Q: How does a small helical binder hold on to a surface where hydrophobic side chains lie among amides, charges and exposed loop backbone? It has to cover the greasy parts without stranding the polar ones. That is the problem at this site on the PRD domain of Escherichia coli stationary phase-inducible protein CsiE.

The target sequence is: QRDRQLRQSIKRLVNHFRELGNVRFYDEQGLCDQLYTHLAQALNRSLFAIGIDNTLPEEFARLYPRLVRTTRAALAGFESEYGVHLSDEESGLVAVIFGAWLMQENDL

The starting minibinder, 84 residues long, is: MIAFLLRLTKRYLDKVEEYVEDKEITERKKKEFKELKAYAEKRLAEAEGKENRREVISELKNLIFDAIFDIIAILTAAKIKAAQ

Modelled complex:
């Protein structure tokens, strides 16, 4: 039941990102599966106030600032649904996932 | 992108080594990463200029993300245990 809700939330997240970025993904089911794996763990970490202490996702933001900003904007609804604020490390990983699934390498 | 994902994997693996006391787990993940990295580099080199390069990149992304999140899950479990 929670699994079904999270998958639906992730579909909304992906749709929101697609609209904000005006982009397409070449394997949307694979994208949703990877986001599910990450975000299920991220919500669990948030319950325990545990960080992953890796700045490489933040370094990604310096290389692809539009991608990271679009990701943060798209995540706002997801964060509201779960009452959480994902750290820059967590949202940066989401941006890496989105970036890896984009069909149009130069649009963001 | 593949090179960045491999670097990201290594950075999380270094964190596992730092936080996880069970050295058998750490050594296993280091071996798996070494094998994944070697496989990824070989596949990319073989696919250079070939029709299947896009499929190879898609395969490697899935394999590398599987490794990343497996390692992060190990890190998460270790940090939760340490907080108890």
């Amino acid at each position: 039941q929670r699994d079904r809700q999270l998958r639906q939330s992730i579909k909304r997240l992906v749709n929101h990102f697609r609209e904000l970025g005006n982009v397409r993904f070449y394997d949307e089911q694979g994208l949703c599966d990877q986001l599910y794996t990450h975000l299920a763990q991220a919500l669990n970490r948030s319950l325990f106030a545990i960080g992953i202490d890796n700045t490489l996702p933040e370094e990604f933001a310096r290389l692809y600032p539009r991608l990271v900003r679009t990701t943060r904007a798209a995540l706002a609804g997801f964060e509201s649904e779960y009452g959480v604020h994902l750290s820059d490390e967590e949202s940066g990983l989401v941006a890496v996932i989105f970036g890896a699934w984009l069909m149009q390498e130069n649009d963001l | 992108m593949i090179a960045f994902l491999l670097r990201l994997t290594k950075r999380y693996l270094d964190k596992v080594e730092e936080y996880v006391e069970d050295k058998e787990i750490t050594e296993r993940k280091k071996k798996e990463f070494k094998e994944l990295k070697a496989y990824a580099e070989k596949r990319l080199a073989e696919a250079e200029g070939k029709e299947n390069r896009r499929e190879v990149i898609s395969e490697l992304k899935n394999l590398i993300f599987d490794a990343i999140f497996d390692i992060i899950a190990i890190l998460t479990a270790a940090k939760i245990k340490a907080a108890q």

A: We can examine it by mutating the binder and comparing each variant with the parent, the best design so far. The structures and binding effects are all computed, not measured, and may be mistaken.

Q: What does A73N do in the first round?

A: Predicted binding is unchanged, so the parent stays. On binder helix 3, alanine only grazes target Q41, whereas asparagine rests against it and forms a hydrogen bond. Other bonds come and go, including a lost one between binder T76 and target R45, which may offset the gain.

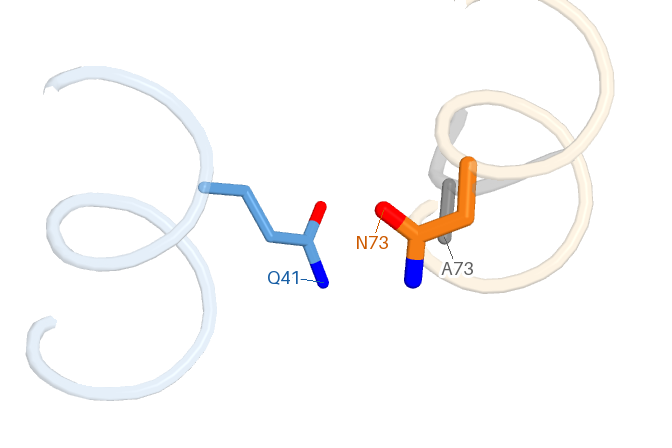
A73N beside target Q41, with the old side chain gray, the new one orange and target residues blue. The close-ups each come from a single predicted structure, whose polar contacts are dashed; a bond that most other predictions lack is treated as absent in the text.

Q: What about R11M/Y12T/F65M?

A: It comes out behind in the prediction. On helix 1, M11 loses arginine's hydrogen bond to target T55, and T12 trades tyrosine's packing against target I52, N54 and L93 for a bond to N54. On helix 3, M65 gives up the ring's contacts with target V96 and A100. Poorer hydrophobic coverage is a plausible cause, though no single mutation can be blamed.

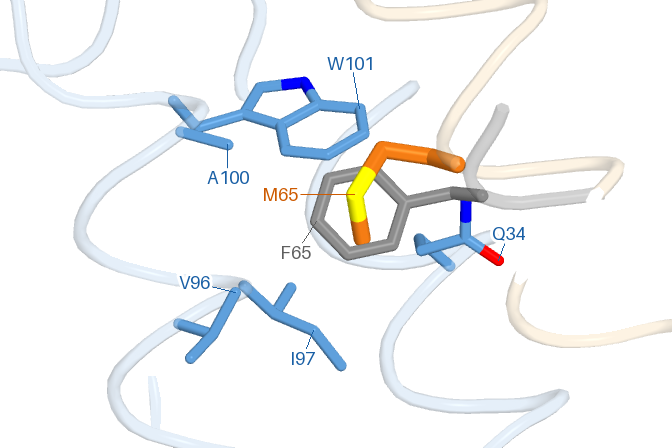
F65M with target Q34, V96, I97, A100 and W101.

Q: And L8H, on helix 1?

A: Predicted binding is sharply reduced. Leucine lies against target L56, a natural hydrophobic pairing. The histidine variant cannot be placed on the target with confidence, so a mismatch between its polar ring and this patch is only an inference.

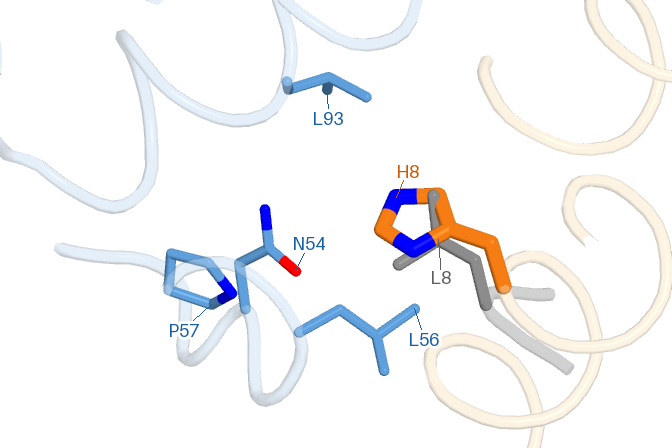
L8H with target N54, L56, P57 and L93.

Q: How does K61L/F69H fare?

A: The pair is predicted to be harmless, but it is not kept. The binder sits differently: position 61 leaves target Y26 and A100 for the hydrophobic L56, L93 and V96, while position 69 moves from target T37, H38 and I97 to R45 and F48. That says little about either mutation in the original arrangement.

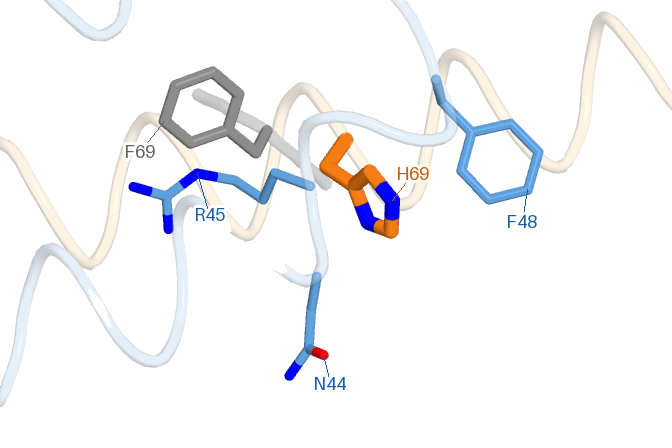
F69H with target N44, R45 and F48, the old binder overlaid on the new pose.

Q: What happens with Y12L?

A: It is expected to hurt. Tyrosine spans target I52, N54 and L93, but leucine merely brushes target L56. The binder shifts, its F4 leaving target V96 and its L8 leaving target L56, so the large ring may help position helix 1.

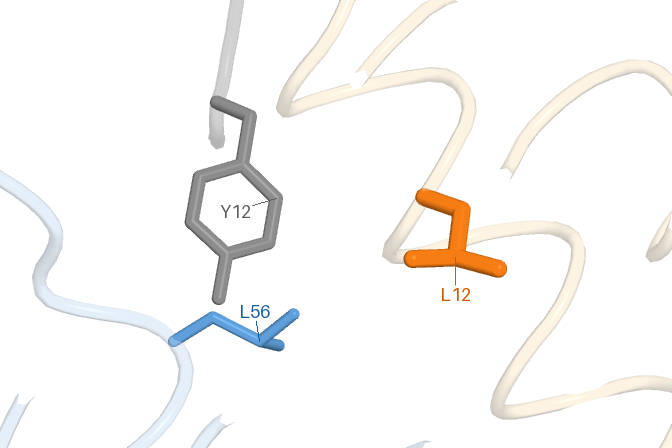
Y12L with target L56, the old binder overlaid on the new pose.

Q: And K79N, near the end of helix 3?

A: The predicted effect is negative. Lysine lies along target I50, donates a hydrogen bond to the backbone of target G51 and forms a salt bridge with target D53. Asparagine keeps only the first contact, presumably because it lacks both the reach and the charge.

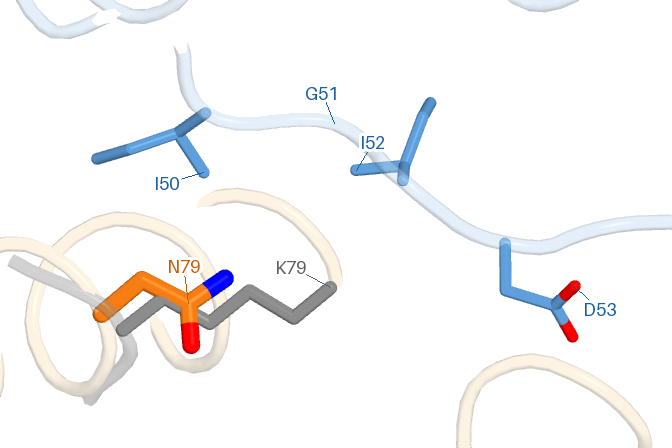
K79N with target I50, G51, I52 and D53.

Q: What does Y12I give?

A: Reduced predicted binding. Isoleucine replaces the ring's broad packing with a glancing contact to target N54, while binder F65 loses target V96 and binder F69 loses target I97. Together with Y12L, this suggests that hydrophobicity alone cannot replace tyrosine's size and shape.

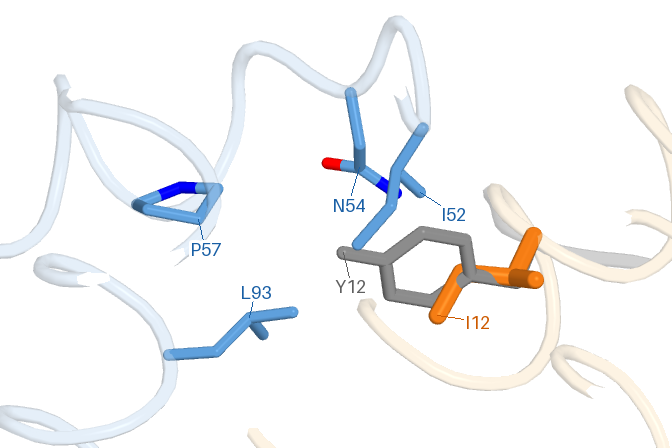
Y12I with target I52, N54, P57 and L93.

Q: What about F69H on its own?

A: Predicted binding is improved, and this becomes the parent. Histidine still fits against target T37 and H38, and it exchanges contact with target I97 for a hydrogen bond to target Q34. A ring that can also hydrogen-bond seems to suit this partly polar stretch of helix.

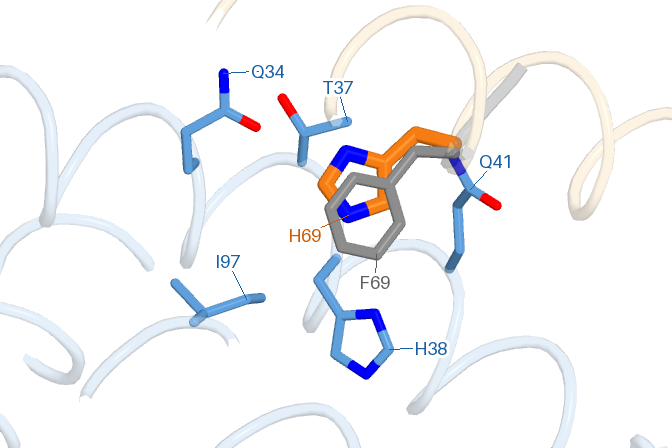
F69H with target Q34, T37, H38, Q41 and I97.

Q: On that parent, what does E55K/A73N do?

A: It leaves predicted binding about the same and is set aside. Neither residue at binder position 55 holds a steady contact, and N73 only skims target Q41 and R45. Binder M1 gains contacts, but binder D66 and T76 lose their hydrogen bonds to target Q34 and R45, respectively.

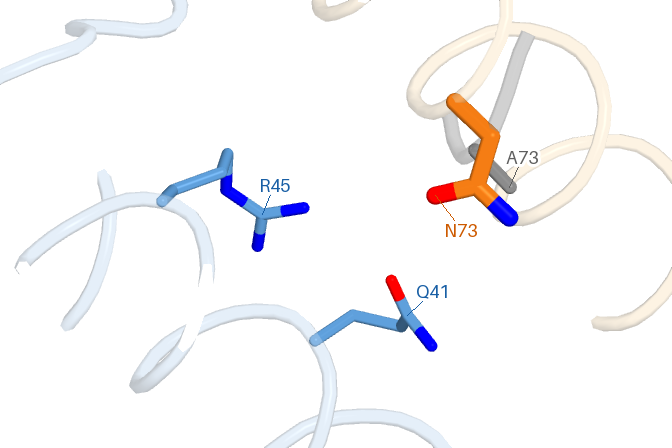
A73N with target Q41 and R45.

Q: The next round is H69F/I72Q. How does it compare?

A: It comes out ahead in the prediction and is the new parent. The restored phenylalanine covers target Q34, T37, H38 and I97, and its backbone bonds to target Q41. Nearby on helix 3, Q72 settles against target I52, where isoleucine had only faint contacts with target Q41, R45, I52 and L93.

This design differs from the start by I72Q alone, so the advantage over the start belongs to glutamine. Its flexible, polar side chain may better suit these mixed surroundings, though the contacts do not establish why.

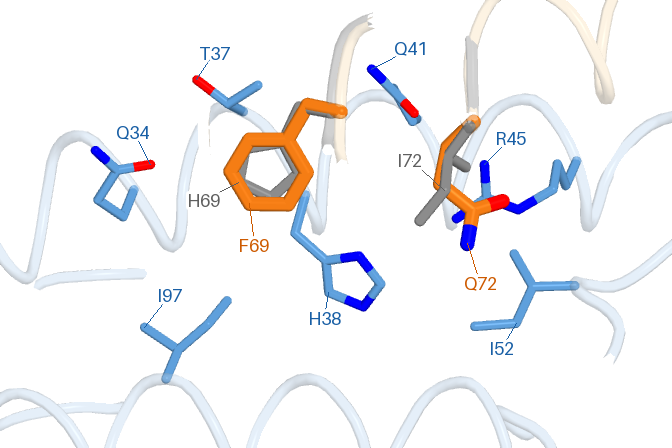
H69F/I72Q with target Q34, T37, H38, Q41, R45, I52 and I97.

Q: And R7K/R11N/F69D?

A: That combination is predicted to be harmful. K7 preserves the salt bridge to target E59, and N11 the bond to the backbone of target T55. D69 bonds to target Q34 and touches T37, but abandons target H38 and I97. Putting a small charged group in place of a ring could be costly, although its effect is not isolated.

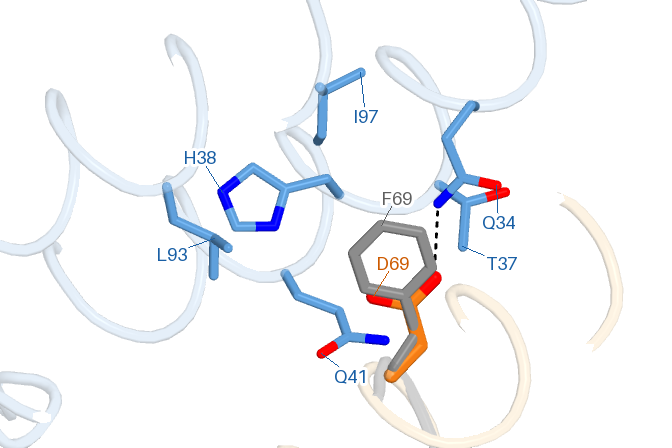
F69D with target Q34, T37, H38, Q41, L93 and I97.

Q: What is the effect of K61M?

A: Strongly negative, in the prediction. Lysine sits against target A100 and hydrogen-bonds to its backbone. Methionine has no side-chain donor and hardly meets that residue. The binder shifts, with its F4 losing target V96 and its F65 losing target W101, so the bond may help hold this arrangement. The tolerated L61 earlier came with a second mutation and a different pose.

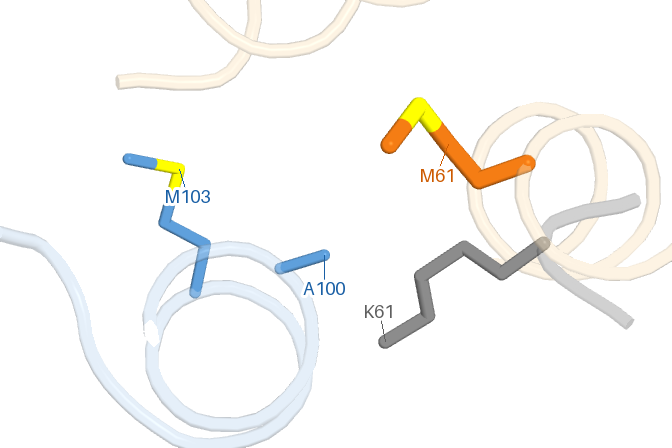
K61M with target A100 and M103.

Q: How about Y19H, on helix 1?

A: Predicted binding is reduced. In this parent, tyrosine both leans on target D53 and hydrogen-bonds to it. Histidine scarcely makes contact, probably because it is too short to put a donor where the tyrosine hydroxyl sits.

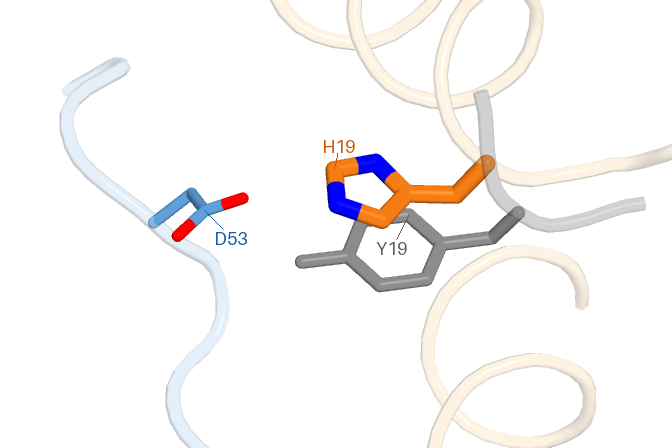
Y19H with target D53.

Q: What comes of I57V/F69H?

A: It is about level in the prediction, so the parent keeps I57 and F69. Binder position 57 has no lasting contact either way. H69 again gains a bond to target Q34 and loses I97, but binder N62 loses its own bond to Q34, and binder Q72 leaves target I52. Histidine's benefit may depend on its neighbors, or I57V may mask it.

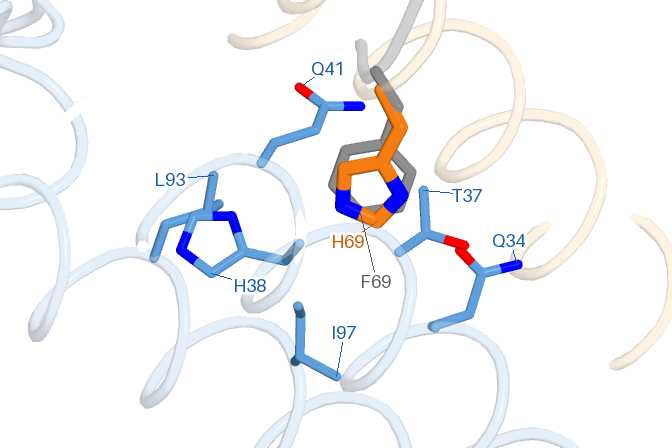
F69H with target Q34, T37, H38, Q41, L93 and I97.

Q: And N62L, on helix 3?

A: It is predicted to be harmless, with no gain to carry forward. Asparagine's hydrogen bond to target Q34 gives way to leucine packing against target W101, apparently an even trade between polar and hydrophobic contact.

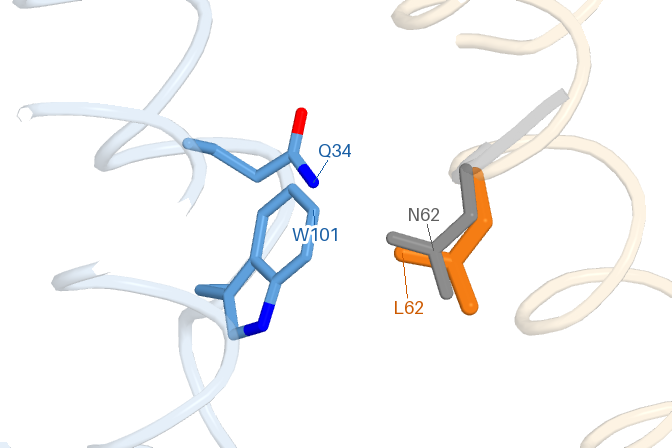
N62L with target Q34 and W101.

Q: What does K15Y/R53F/I68Y do?

A: It falls far behind in the prediction. Y15 adds a hydrogen bond to the existing contact with target D53, and binder position 53 still has no steady partner. Position 68, previously unengaged, now reaches target N54 and L93. Yet the binder shifts, losing its F4 contact with target V96, its R7 salt bridge to target E59 and its Y19 bond to target D53. The added bulk may displace established contacts.

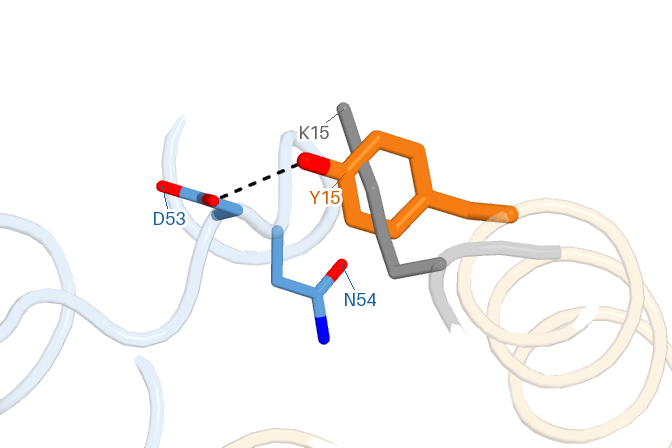
K15Y with target D53 and N54.

Q: What about M1S/Y12L/K15H?

A: It is expected to hurt a great deal. S1 retains little of methionine's contact with target A100. L12 meets target T55 in place of tyrosine's light contacts with target I52, D53, N54 and L93. H15 stays against target D53, but binder Y19 loses its bond there. The result agrees with the earlier Y12L, though the other mutations may contribute.

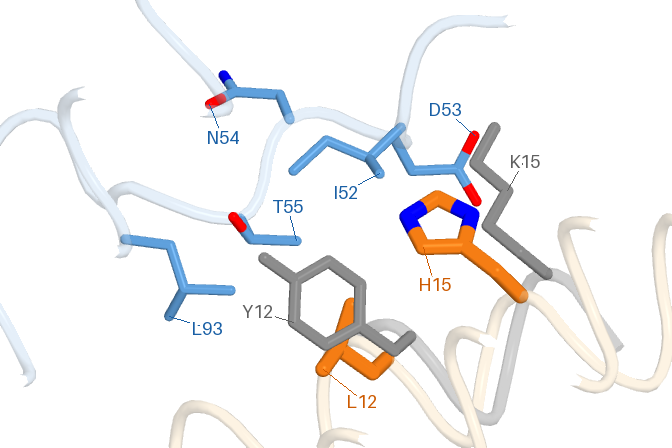
Y12L/K15H with target I52, D53, N54, T55 and L93.

Q: How does K61N/F69H/A73N fare?

A: The trio is predicted to be helpful and becomes the parent. N61 keeps the bond to the backbone of target A100, which methionine could not, and packs against target W101 instead of A100. H69 trades target I97 for a bond to Q34, and N73 meets target Q41 more fully than alanine. Binder R54 and S58 also engage target Y26 and D27, while binder Q72 leaves target I52. These polar side chains may suit the polar groups facing helix 3, but the credit goes to the set.

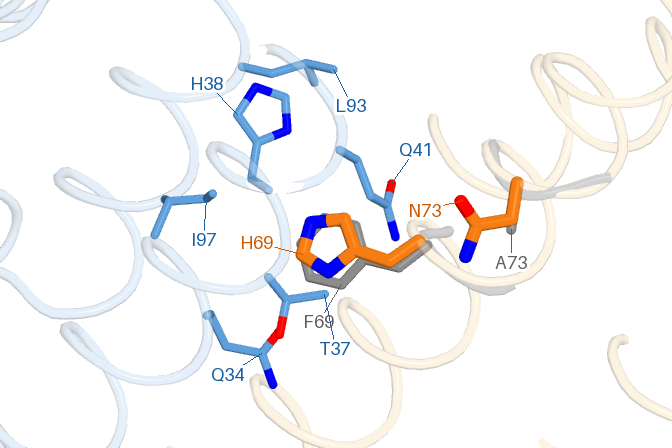
F69H/A73N with target Q34, T37, H38, Q41, L93 and I97.

Q: And R53K/E55K/I71H, all on helix 3?

A: The predicted effect is negative. K53 picks up target E105, position 55 loses its backbone bond to target Y26, and position 71 makes no steady contact before or after. Binder R11 also loses its bond to target T55, and binder K15 leaves target D53. These scattered changes do not single out a cause.

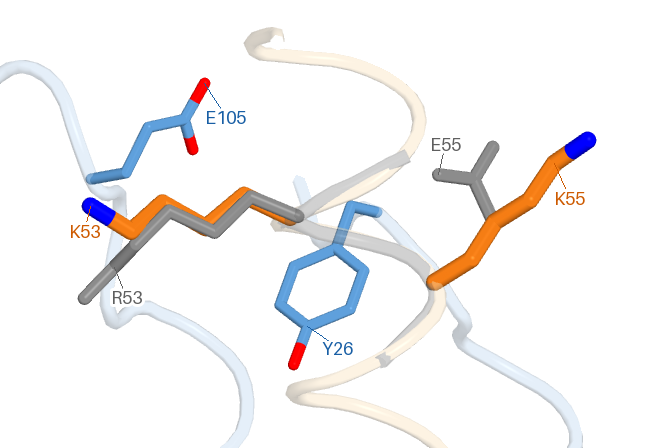
R53K/E55K with target Y26 and E105.

Q: Which design is best overall?

A: The one carrying K61N/F69H/I72Q/A73N. Its predicted binding is greatly improved over the start, and its interface is modelled with confidence.

Its sequence is: MIAFLLRLTKRYLDKVEEYVEDKEITERKKKEFKELKAYAEKRLAEAEGKENRREVISELNNLIFDAIHDIQNILTAAKIKAAQ

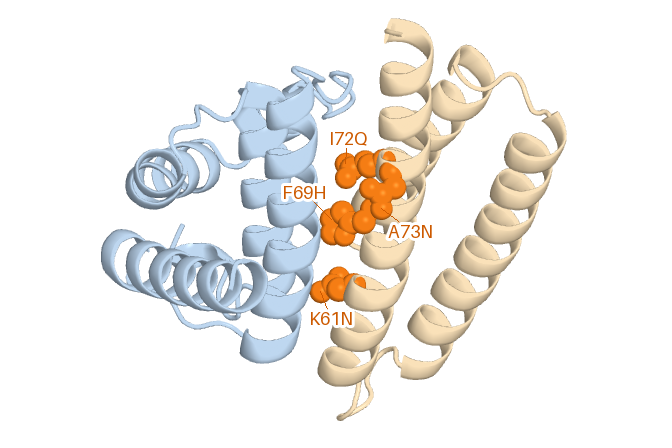
The final complex, with the target pale blue, the binder pale orange and the side chains of K61N/F69H/I72Q/A73N as orange spheres.

Q: So what does this target want from a binder?

A: The predictions favor a hydrophobic center, with binder F4 and L8 against target L56 and binder F65 across target V96, I97, A100 and W101. Around it they favor side chains that reach polar partners: tyrosine at binder 19 and lysine at 79 for target D53, and a hydrogen-bond donor at binder 61 for the backbone of target A100. Elsewhere on the binder they favor tyrosine at 12, glutamine at 72, and a ring at 69, either histidine or phenylalanine depending on context.

They argue against histidine at binder 8, aliphatic replacements at 12, methionine at 61 and shorter side chains at 19 or 79. Aspartate at 69 and added bulk at 15 and 68 are also suspect, though seen only in combinations. A new hydrogen bond is not enough by itself, and is expected to help most when the existing packing survives.